# Side-chain swaps in an antibody Fv against an Arthrobacter DUF1918 protein

The target, a DUF1918 domain-containing protein from Arthrobacter: MTLPTITATPTRIRNLGALRRGDAVEARIENDVQYRGRVVRTAPGVGLVWIREDEGGDRRTVSQSDYSIWRVPEVA

The starting antibody Fv: VH: QVQLVQSGAEVKKPGASVKVSCKAFGYIYGDLEIHWVRQAPGQGLEWVGWIKLNLMVTNYAQKFQGRVTMTRDTSISTAYMELSRLRSDDTAVYYCARMSHDTEALDIWGQGTMVTVSS VL: DIQMTQSPSSVSASVGDRVTIACRASESVYDDLNWYQQRPGKAPQLLIYAADNLHSGVPSRFSGSGSGTDFTLTINSLQPEDFATYYCQQTLNSLITFGGGTKLEIK

The predicted pose of the binder on its target:
């Protein structure tokens, strides 16, 4: 009998105020990941998050009206 | 280097509106984000709101919701703040300032625009 | 709504003194706290961002510390040009609140 593996799965964040600087996130369209990066800044009242993309290091503004936002937990 | 230059002083009567401009000069990387901060005579700094010029998203302090409108003209790199239904306690110097991508702080400020509201 | 409380509201000190200014947030702002200097008749200028990072061109006699709710600005070896009012500012969630300011006067 194998011990159950505790797997950290991405969690959809509907309230951007729950995000913190440095959180790993994905921006998805219809569950397809479009961007991956780290949170730089949020503006929950207007539905914006700024991320620094993992690939290339570009700073990107992501609107919650265009993307679903998913927090990717750190691997333990 | 980016510089912000504001429009000149204004004298208004209660009930009027005022529109202050803030023109950015120099190289602008990415979407310029302009904050408006006011300071009544002898008082501290009070945040009014911000606008991202290209995205045209605004965020206003609750106190000013319904009386302030921030707009822009991206062709001349200029932000505007309009405050309506003026009253005497709106008398202040109004500053524009840029939010830096790198520091998440207001690193470049305009010279200020004095708005006086008196009957 | 996050309230920012600065203390003292004013301080008198001599050239060469060490001055400490405190800023307290009503709830945690993590390290999302900035410090500004405003000389009389001038626009504010950024001194410190993200609690303890000196802005480019700011003299090393300025330093910031703290996290969460309690923050400190320290000026070592006060100079005549340091006469100004100092403001802390939180930026959590892109909503801005300034402290009430601390006026630094030279004796």
């Amino acid at each position: 009998m194998t011990l159950p593996t505790i797997t950290a799965t991405p969690t959809r964040i509907r309230n951007l105020g729950a995000l913190r600087r440095g959180d790993a996130v994905e921006a998805r369209i219809e569950n397809d990941v479009q961007y991956r990066g780290r949170v730089v800044r949020t503006a929950p009242g207007v539905g914006l998050v700024w991320i620094r993309e993992d690939e290339g290091g570009d700073r990107r503004t992501v609107s919650q009206s265009d993307y679903s936002i998913w927090r990717v937990p750190e691997v333990a | 280097q980016v510089q912000l230059v504001q429009s000149g002083a204004e004298v208004k009567k209660p009930g009027a509106s005022v529109k202050v401009s803030c023109k950015a000069f120099g190289y602008i990387y990415g979407d310029l984000e302009i904050h408006w901060v006011r300071q009544a005579p002898g008082q501290g700094l009070e945040w009014v709101g911000w606008i991202k010029l290209n995205l045209m998203v605004t965020n206003y302090a609750q106190k000013f919701q319904g009386r302030v409108t921030m707009t822009r003209d991206t062709s001349i790199s200029t932000a505007y703040m309009e405050l309506s239904r003026l009253r005497s306690d709106d008398t202040a110097v109004y500053y524009c300032a840029r939010m830096s991508h790198d520091t998440e702080a207001l690193d470049i400020w305009g010279q200020g625009t004095m708005v006086t509201v008196s009957s | 709504d996050i309230q920012m409380t600065q203390s003292p509201s004013s301080v008198s000190a001599s050239v060469g003194d060490r001055v400490t200014i405190a800023c307290r947030a009503s709830e945690s702002v993590y390290d999302d706290l900035n410090w500004y200097q405003q000389r009389p008749g001038k626009a504010p200028q950024l001194l410190i961002y993200a609690a303890d990072n000196l802005h480019s061109g700011v003299p090393s006699r300025f330093s910031g510390s703290g996290s969460g709710t309690d923050f400190t600005l320290t000026i070592n070896s006060l100079q005549p040009e340091d006469f100004a009012t100092y403001y802390c500012q939180q930026t959590l969630n892109s909503l801005i609140t300034f402290g009430g300011g601390t006026k630094l006067e030279i004796k």

The site centres on target strand residues Val40 to Ala43, Leu48, Trp50, Arg52, Arg59 and Thr61. Target loops add Arg20, Arg21, Pro44 and Val46, and a helix adds Gly17.

HC and LC mark the binder's heavy and light chains, each numbered sequentially rather than by an antibody convention. Each round makes one swap in the baseline, the best design so far. Every structure here, like every gain, loss or tie, is computed rather than measured.

## Round 1: HC Asn59Arg

Carrying HC Asn59Arg, the binder is predicted to bind far more weakly than the baseline. The CDR-H2 asparagine rests against target Val46, whereas the variant has no reliable placement. A long cation probably suits neither this nonpolar neighbour nor the arginine-rich site.

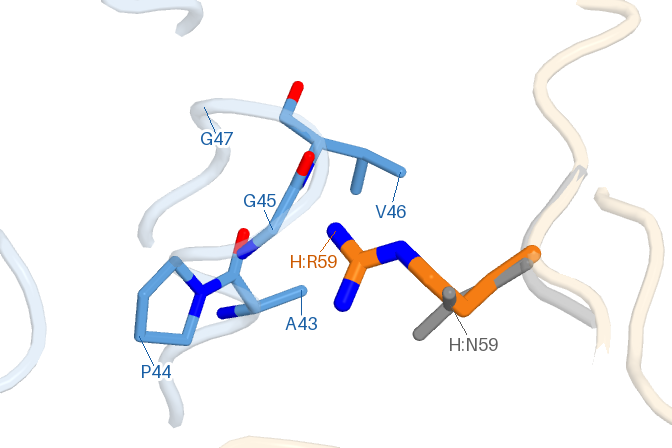
HC Asn59Arg overlaid on the baseline pose near target Val46, with the old side chain gray, the new one orange and target residues blue. Here and below, any dashes link polar atoms that lie close in one sampled model; the text goes by what most predictions agree on, which may be fewer bonds.

## Round 2: LC Ser94His

LC Ser94His is classified, by prediction, as strongly affinity-reducing. This CDR-L3 serine hydrogen-bonds to target Arg41 and the Thr42 backbone, pairs its own backbone with Thr42, and touches Ala43. Histidine yields no dependable pose, suggesting that a ring cannot fit where the backbones meet.

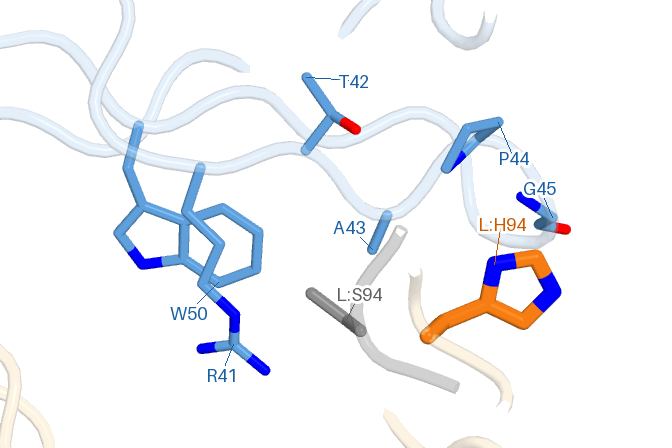
LC Ser94His overlaid on the baseline pose near target Arg41, Thr42 and Ala43.

## Round 3: HC Glu33Met

The HC Glu33Met variant is expected to keep roughly the baseline's affinity. The CDR-H1 glutamate forms a salt bridge with target Arg41, while methionine finds no lasting partner. The binder also sits differently, so the tie does not show that the bridge is dispensable in the original pose. Glutamate stays.

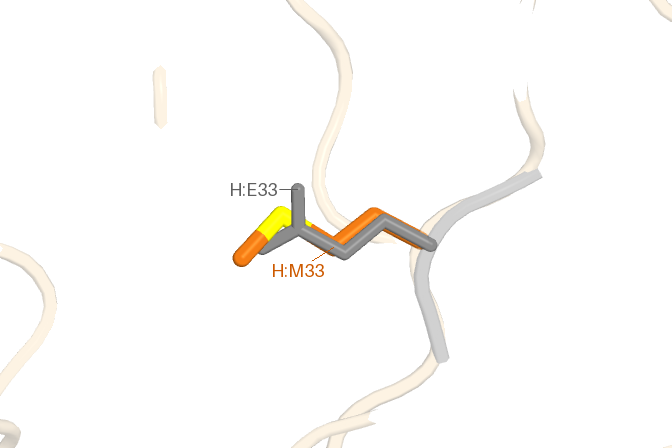
HC Glu33Met, with the old binder overlaid on the new pose and no target residue near enough to draw.

## Round 4: HC Glu104Arg

With HC Glu104Arg, modelled binding is severely impaired. The CDR-H3 glutamate lies against target Val40 and Arg41 and forms salt bridges with Arg41 and Arg59. The variant cannot be placed with confidence, plausibly because charge reversal turns attraction into repulsion.

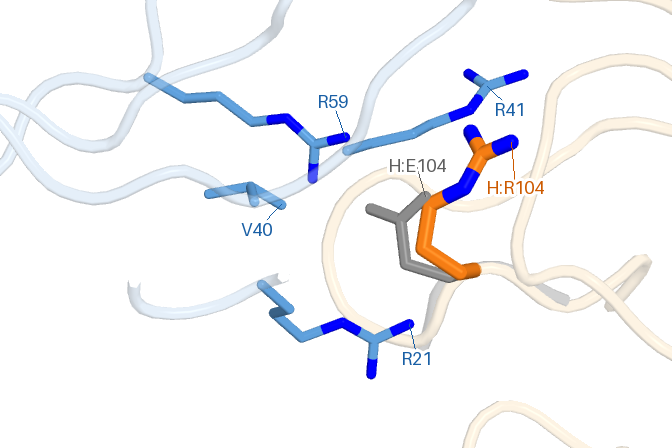
HC Glu104Arg overlaid on the baseline pose near target Val40, Arg41 and Arg59.

## Round 5: LC Asp32Asn

For LC Asp32Asn, the computed verdict is a large loss of affinity. The CDR-L1 aspartate forms a salt bridge with target Arg21, and no trustworthy pose emerges with asparagine. Because the amide keeps nearly the same shape, the missing charge is the likely cause.

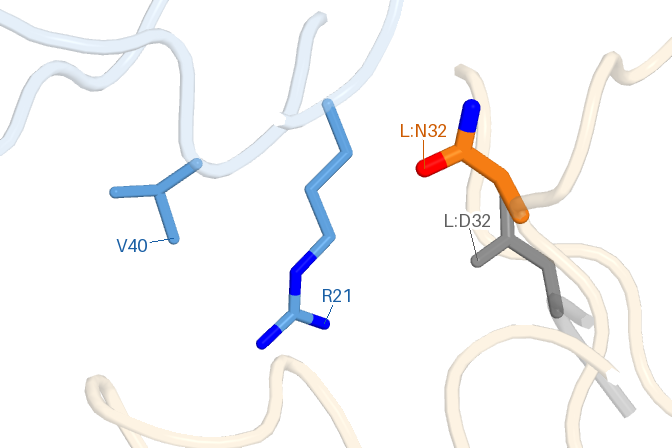
LC Asp32Asn beside target Arg21 and Val40.

## Round 6: HC Glu33Gln

The HC Glu33Gln variant is predicted to lose affinity. Glutamine cannot reproduce the salt bridge to target Arg41, and the binder's position becomes uncertain. Charge alone is an incomplete explanation, since methionine, also neutral, ties with the baseline in another pose.

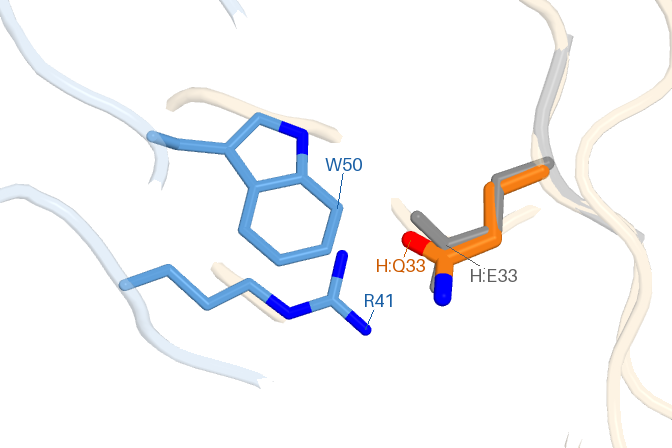
HC Glu33Gln overlaid on the baseline pose near target Arg41 and Trp50.

## Round 7: LC Ser94Phe

Carrying LC Ser94Phe, the binder falls far below the baseline in predicted binding. Phenylalanine puts a bulky ring with no hydroxyl where serine hydrogen-bonds to target Arg41 and Thr42. No convincing complex results, and crowding is again a reasonable inference.

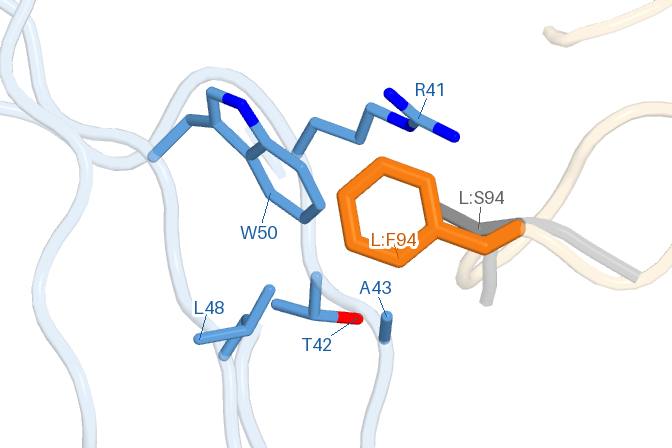
LC Ser94Phe overlaid on the baseline pose near target Arg41, Thr42 and Ala43.

## Round 8: HC His101Glu

HC His101Glu is computed to be strongly affinity-enhancing and joins the baseline. The CDR-H3 histidine touches target Arg59 and hydrogen-bonds to it. Glutamate keeps the packing without that bond, and HC Trp50 loses contact with target Trp50. These contacts do not explain the gain, though an added negative charge plausibly complements the surrounding arginines.

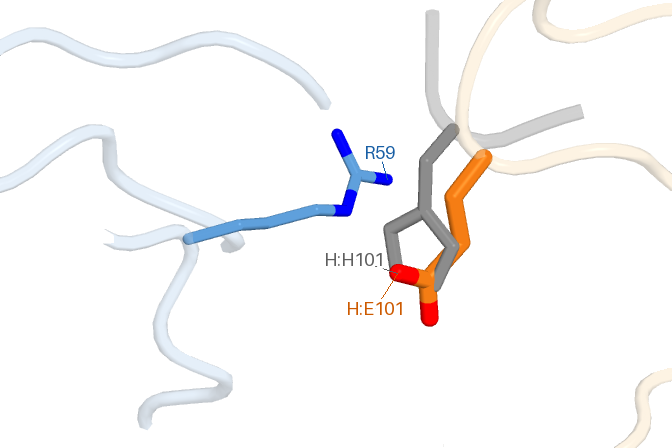
HC His101Glu beside target Arg59.

## Round 9: HC Glu104Tyr

The HC Glu104Tyr variant is expected to lose affinity relative to the new baseline. Tyrosine lies against target Val40 and Arg41 but gives up the salt bridge to Arg59. HC Glu101 trades its packing against target Arg59 for a backbone hydrogen bond, while HC Trp50 and HC Leu55 part from target Val46 and Leu48, respectively. Aromatic contact apparently cannot replace the charge.

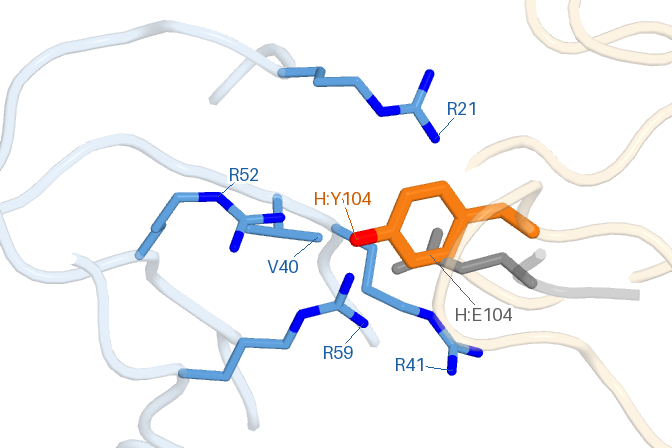
HC Glu104Tyr among target Val40, Arg41 and Arg59.

## Round 10: LC Ser94Glu

With LC Ser94Glu, predicted binding is greatly weakened. Serine's hydrogen bonds to target Arg41 and Thr42 give way to an unresolved pose. Even a charge complementary to the site fares like histidine and phenylalanine, which points to a size limit.

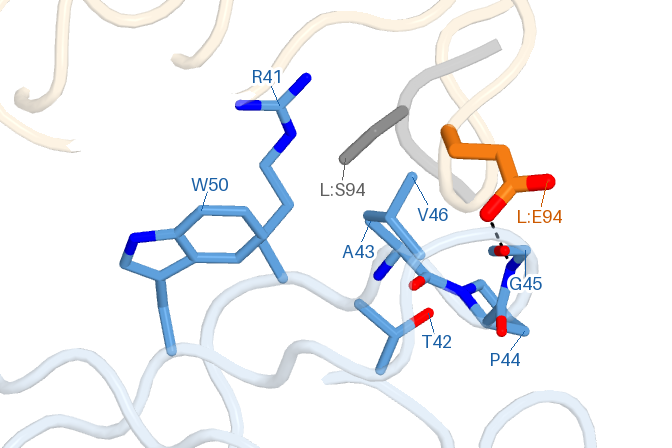
LC Ser94Glu beside target Arg41, Thr42 and Ala43.

## Round 11: LC Tyr30Leu

The prediction classes LC Tyr30Leu as affinity-reducing. The CDR-L1 tyrosine leans on target Arg20 and hydrogen-bonds to it. Leucine makes no persistent contact, probably for lack of reach and a hydroxyl, and HC Leu55 also separates from target Leu48.

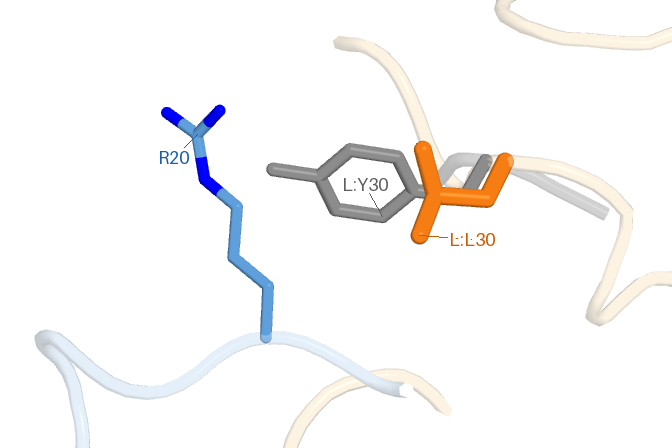
LC Tyr30Leu beside target Arg20.

## Round 12: HC Thr58Ser

The HC Thr58Ser variant is predicted to retain about the same affinity. Either CDR-H2 residue only grazes target Val46, so threonine's extra methyl group seems to contribute little. The baseline keeps threonine.

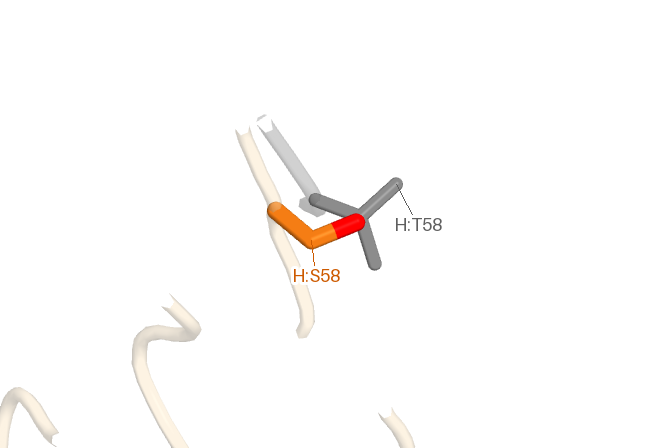
HC Thr58Ser, with no target residue near enough to draw.

## Round 13: HC Trp50Lys

Carrying HC Trp50Lys, the binder is sharply impaired in computed binding. The CDR-H2 tryptophan covers target Ala43 and Val46, while the variant settles into no credible pose. Lysine removes a broad nonpolar face and brings positive charge near target Arg41, and either could be costly.

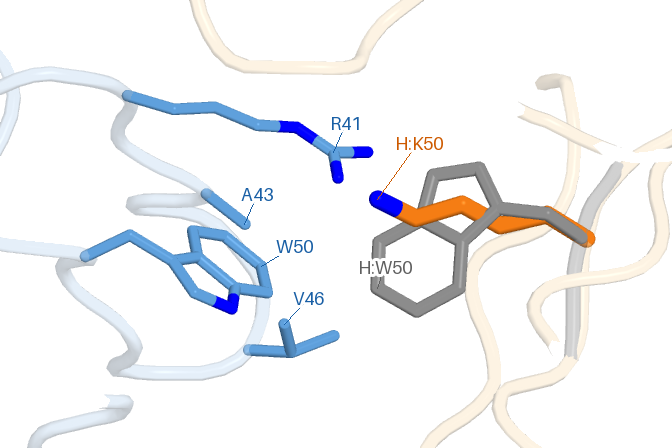
HC Trp50Lys overlaid on the baseline pose near target Arg41, Ala43, Val46 and Trp50.

## Round 14: LC Asn93Arg

LC Asn93Arg is modelled as strongly affinity-reducing. The CDR-L3 asparagine hydrogen-bonds to target Thr42 and touches Pro44. Arginine leaves the pose in doubt, perhaps because it disrupts that bond and adds a cation to a positive site.

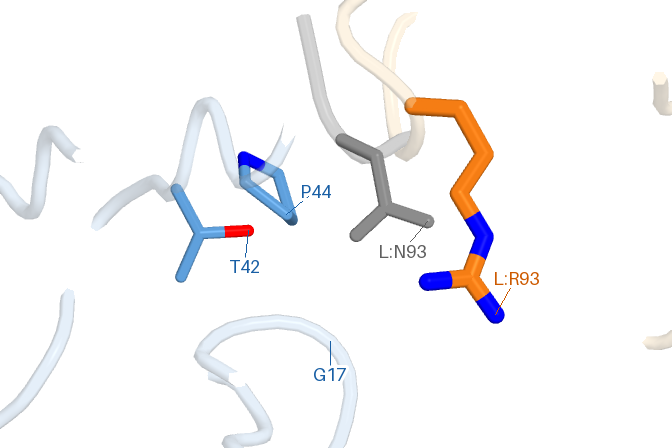
LC Asn93Arg overlaid on the baseline pose near target Gly17, Thr42 and Pro44.

## Round 15: LC Asn93Met

The LC Asn93Met variant is expected to lose much of its affinity. It too lacks a reliable pose, so positive charge cannot be the whole explanation at this position. Methionine has no amide to bond with target Thr42 and may offer nothing in return.

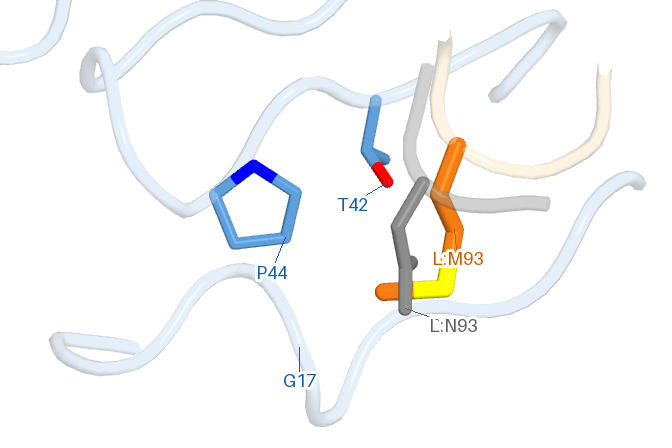
LC Asn93Met beside target Gly17, Thr42 and Pro44.

## Round 16: HC Glu104Gly

With HC Glu104Gly, predicted binding is weaker than the baseline's. Glycine forfeits the salt bridge to target Arg59 and holds no stable contact. HC Glu101 gains a backbone hydrogen bond to that arginine, but HC Leu55 leaves target Leu48. Together with arginine and tyrosine, this result suggests that the acid itself matters.

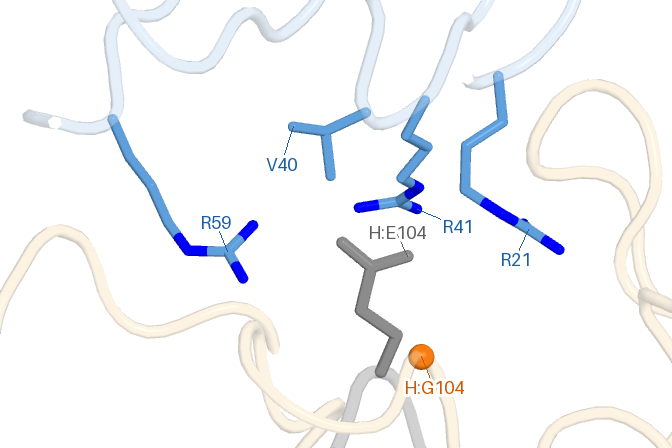
HC Glu104Gly near target Val40, Arg41 and Arg59.

## Round 17: HC Lys52Leu

HC Lys52Leu is classed as affinity-enhancing in the prediction and is carried forward. The CDR-H2 lysine touches target Trp50 but holds its charge close to Arg41. Leucine preserves the contact and presumably relieves the repulsion.

Elsewhere, HC Trp50 regains target Trp50, HC Met99 meets target Arg41, and HC Leu55 shifts from target Leu48 to Thr61. LC Asn93 loses its hydrogen bond to target Thr42.

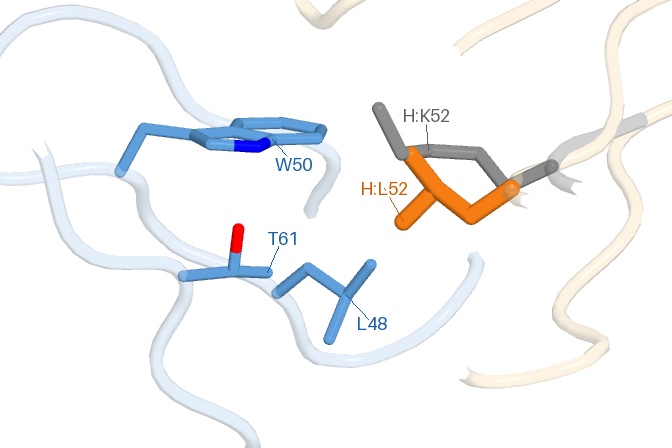
HC Lys52Leu beside target Leu48, Trp50 and Thr61.

## Round 18: LC Asn93Tyr

The LC Asn93Tyr variant is expected to roughly match the new baseline in affinity. Tyrosine keeps the contact with target Pro44 and reaches Gly17, touching it and hydrogen-bonding to its backbone. These contacts may explain why it is tolerated where arginine and methionine are not, but this baseline also has no bond from LC Asn93 to target Thr42 left to lose. Asparagine stays.

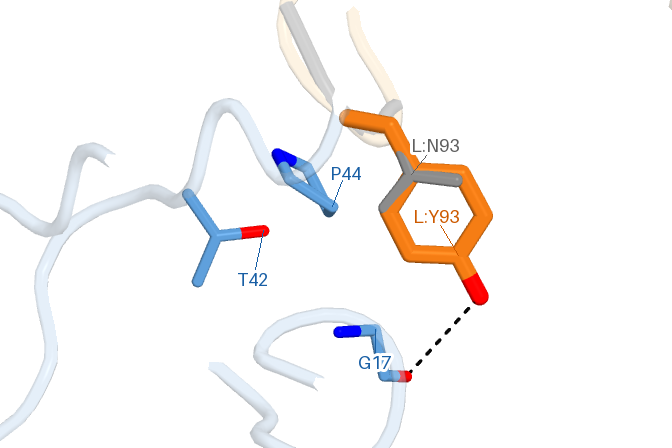
LC Asn93Tyr beside target Gly17, Thr42 and Pro44.

## The final design

The best design carries HC Lys52Leu/His101Glu and is predicted to bind far better than the start. In its confidently modelled interface, HC Glu101 forms a salt bridge with target Arg59 and a backbone hydrogen bond with target Arg52.

Its sequence: VH: QVQLVQSGAEVKKPGASVKVSCKAFGYIYGDLEIHWVRQAPGQGLEWVGWILLNLMVTNYAQKFQGRVTMTRDTSISTAYMELSRLRSDDTAVYYCARMSEDTEALDIWGQGTMVTVSS VL: DIQMTQSPSSVSASVGDRVTIACRASESVYDDLNWYQQRPGKAPQLLIYAADNLHSGVPSRFSGSGSGTDFTLTINSLQPEDFATYYCQQTLNSLITFGGGTKLEIK

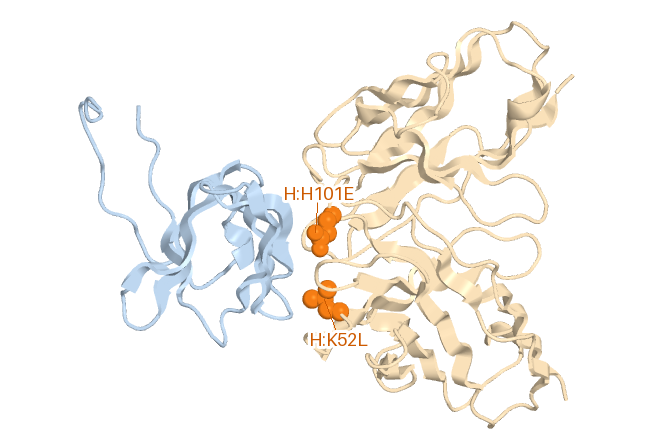
The final complex, with the target pale blue, the binder pale orange and the HC Lys52Leu/His101Glu side chains as orange spheres.

## What this target wants

The predictions favor acids facing the target's arginines. HC Glu101 and HC Glu104 engage target Arg59, HC Glu104 and HC Glu33 engage target Arg41, and LC Asp32 engages target Arg20 and Arg21. The case for HC Glu33 is the least clear, since methionine ties in a different pose.

They also favor uncharged packing partners: tryptophan at HC 50 over target Ala43, Val46 and Trp50, leucine at HC 52 against target Trp50, and tyrosine at LC 30 along target Arg20. At LC 94, they prefer a small, hydrogen-bonding serine against the target's Thr42 backbone. HC 58 accepts serine, and LC 93 accepts tyrosine in the final background.

They argue against positive side chains at HC 50, 52, 59 or 104, arginine or methionine at LC 93, added bulk at LC 94, and removal of the acid at LC 32 or HC 104.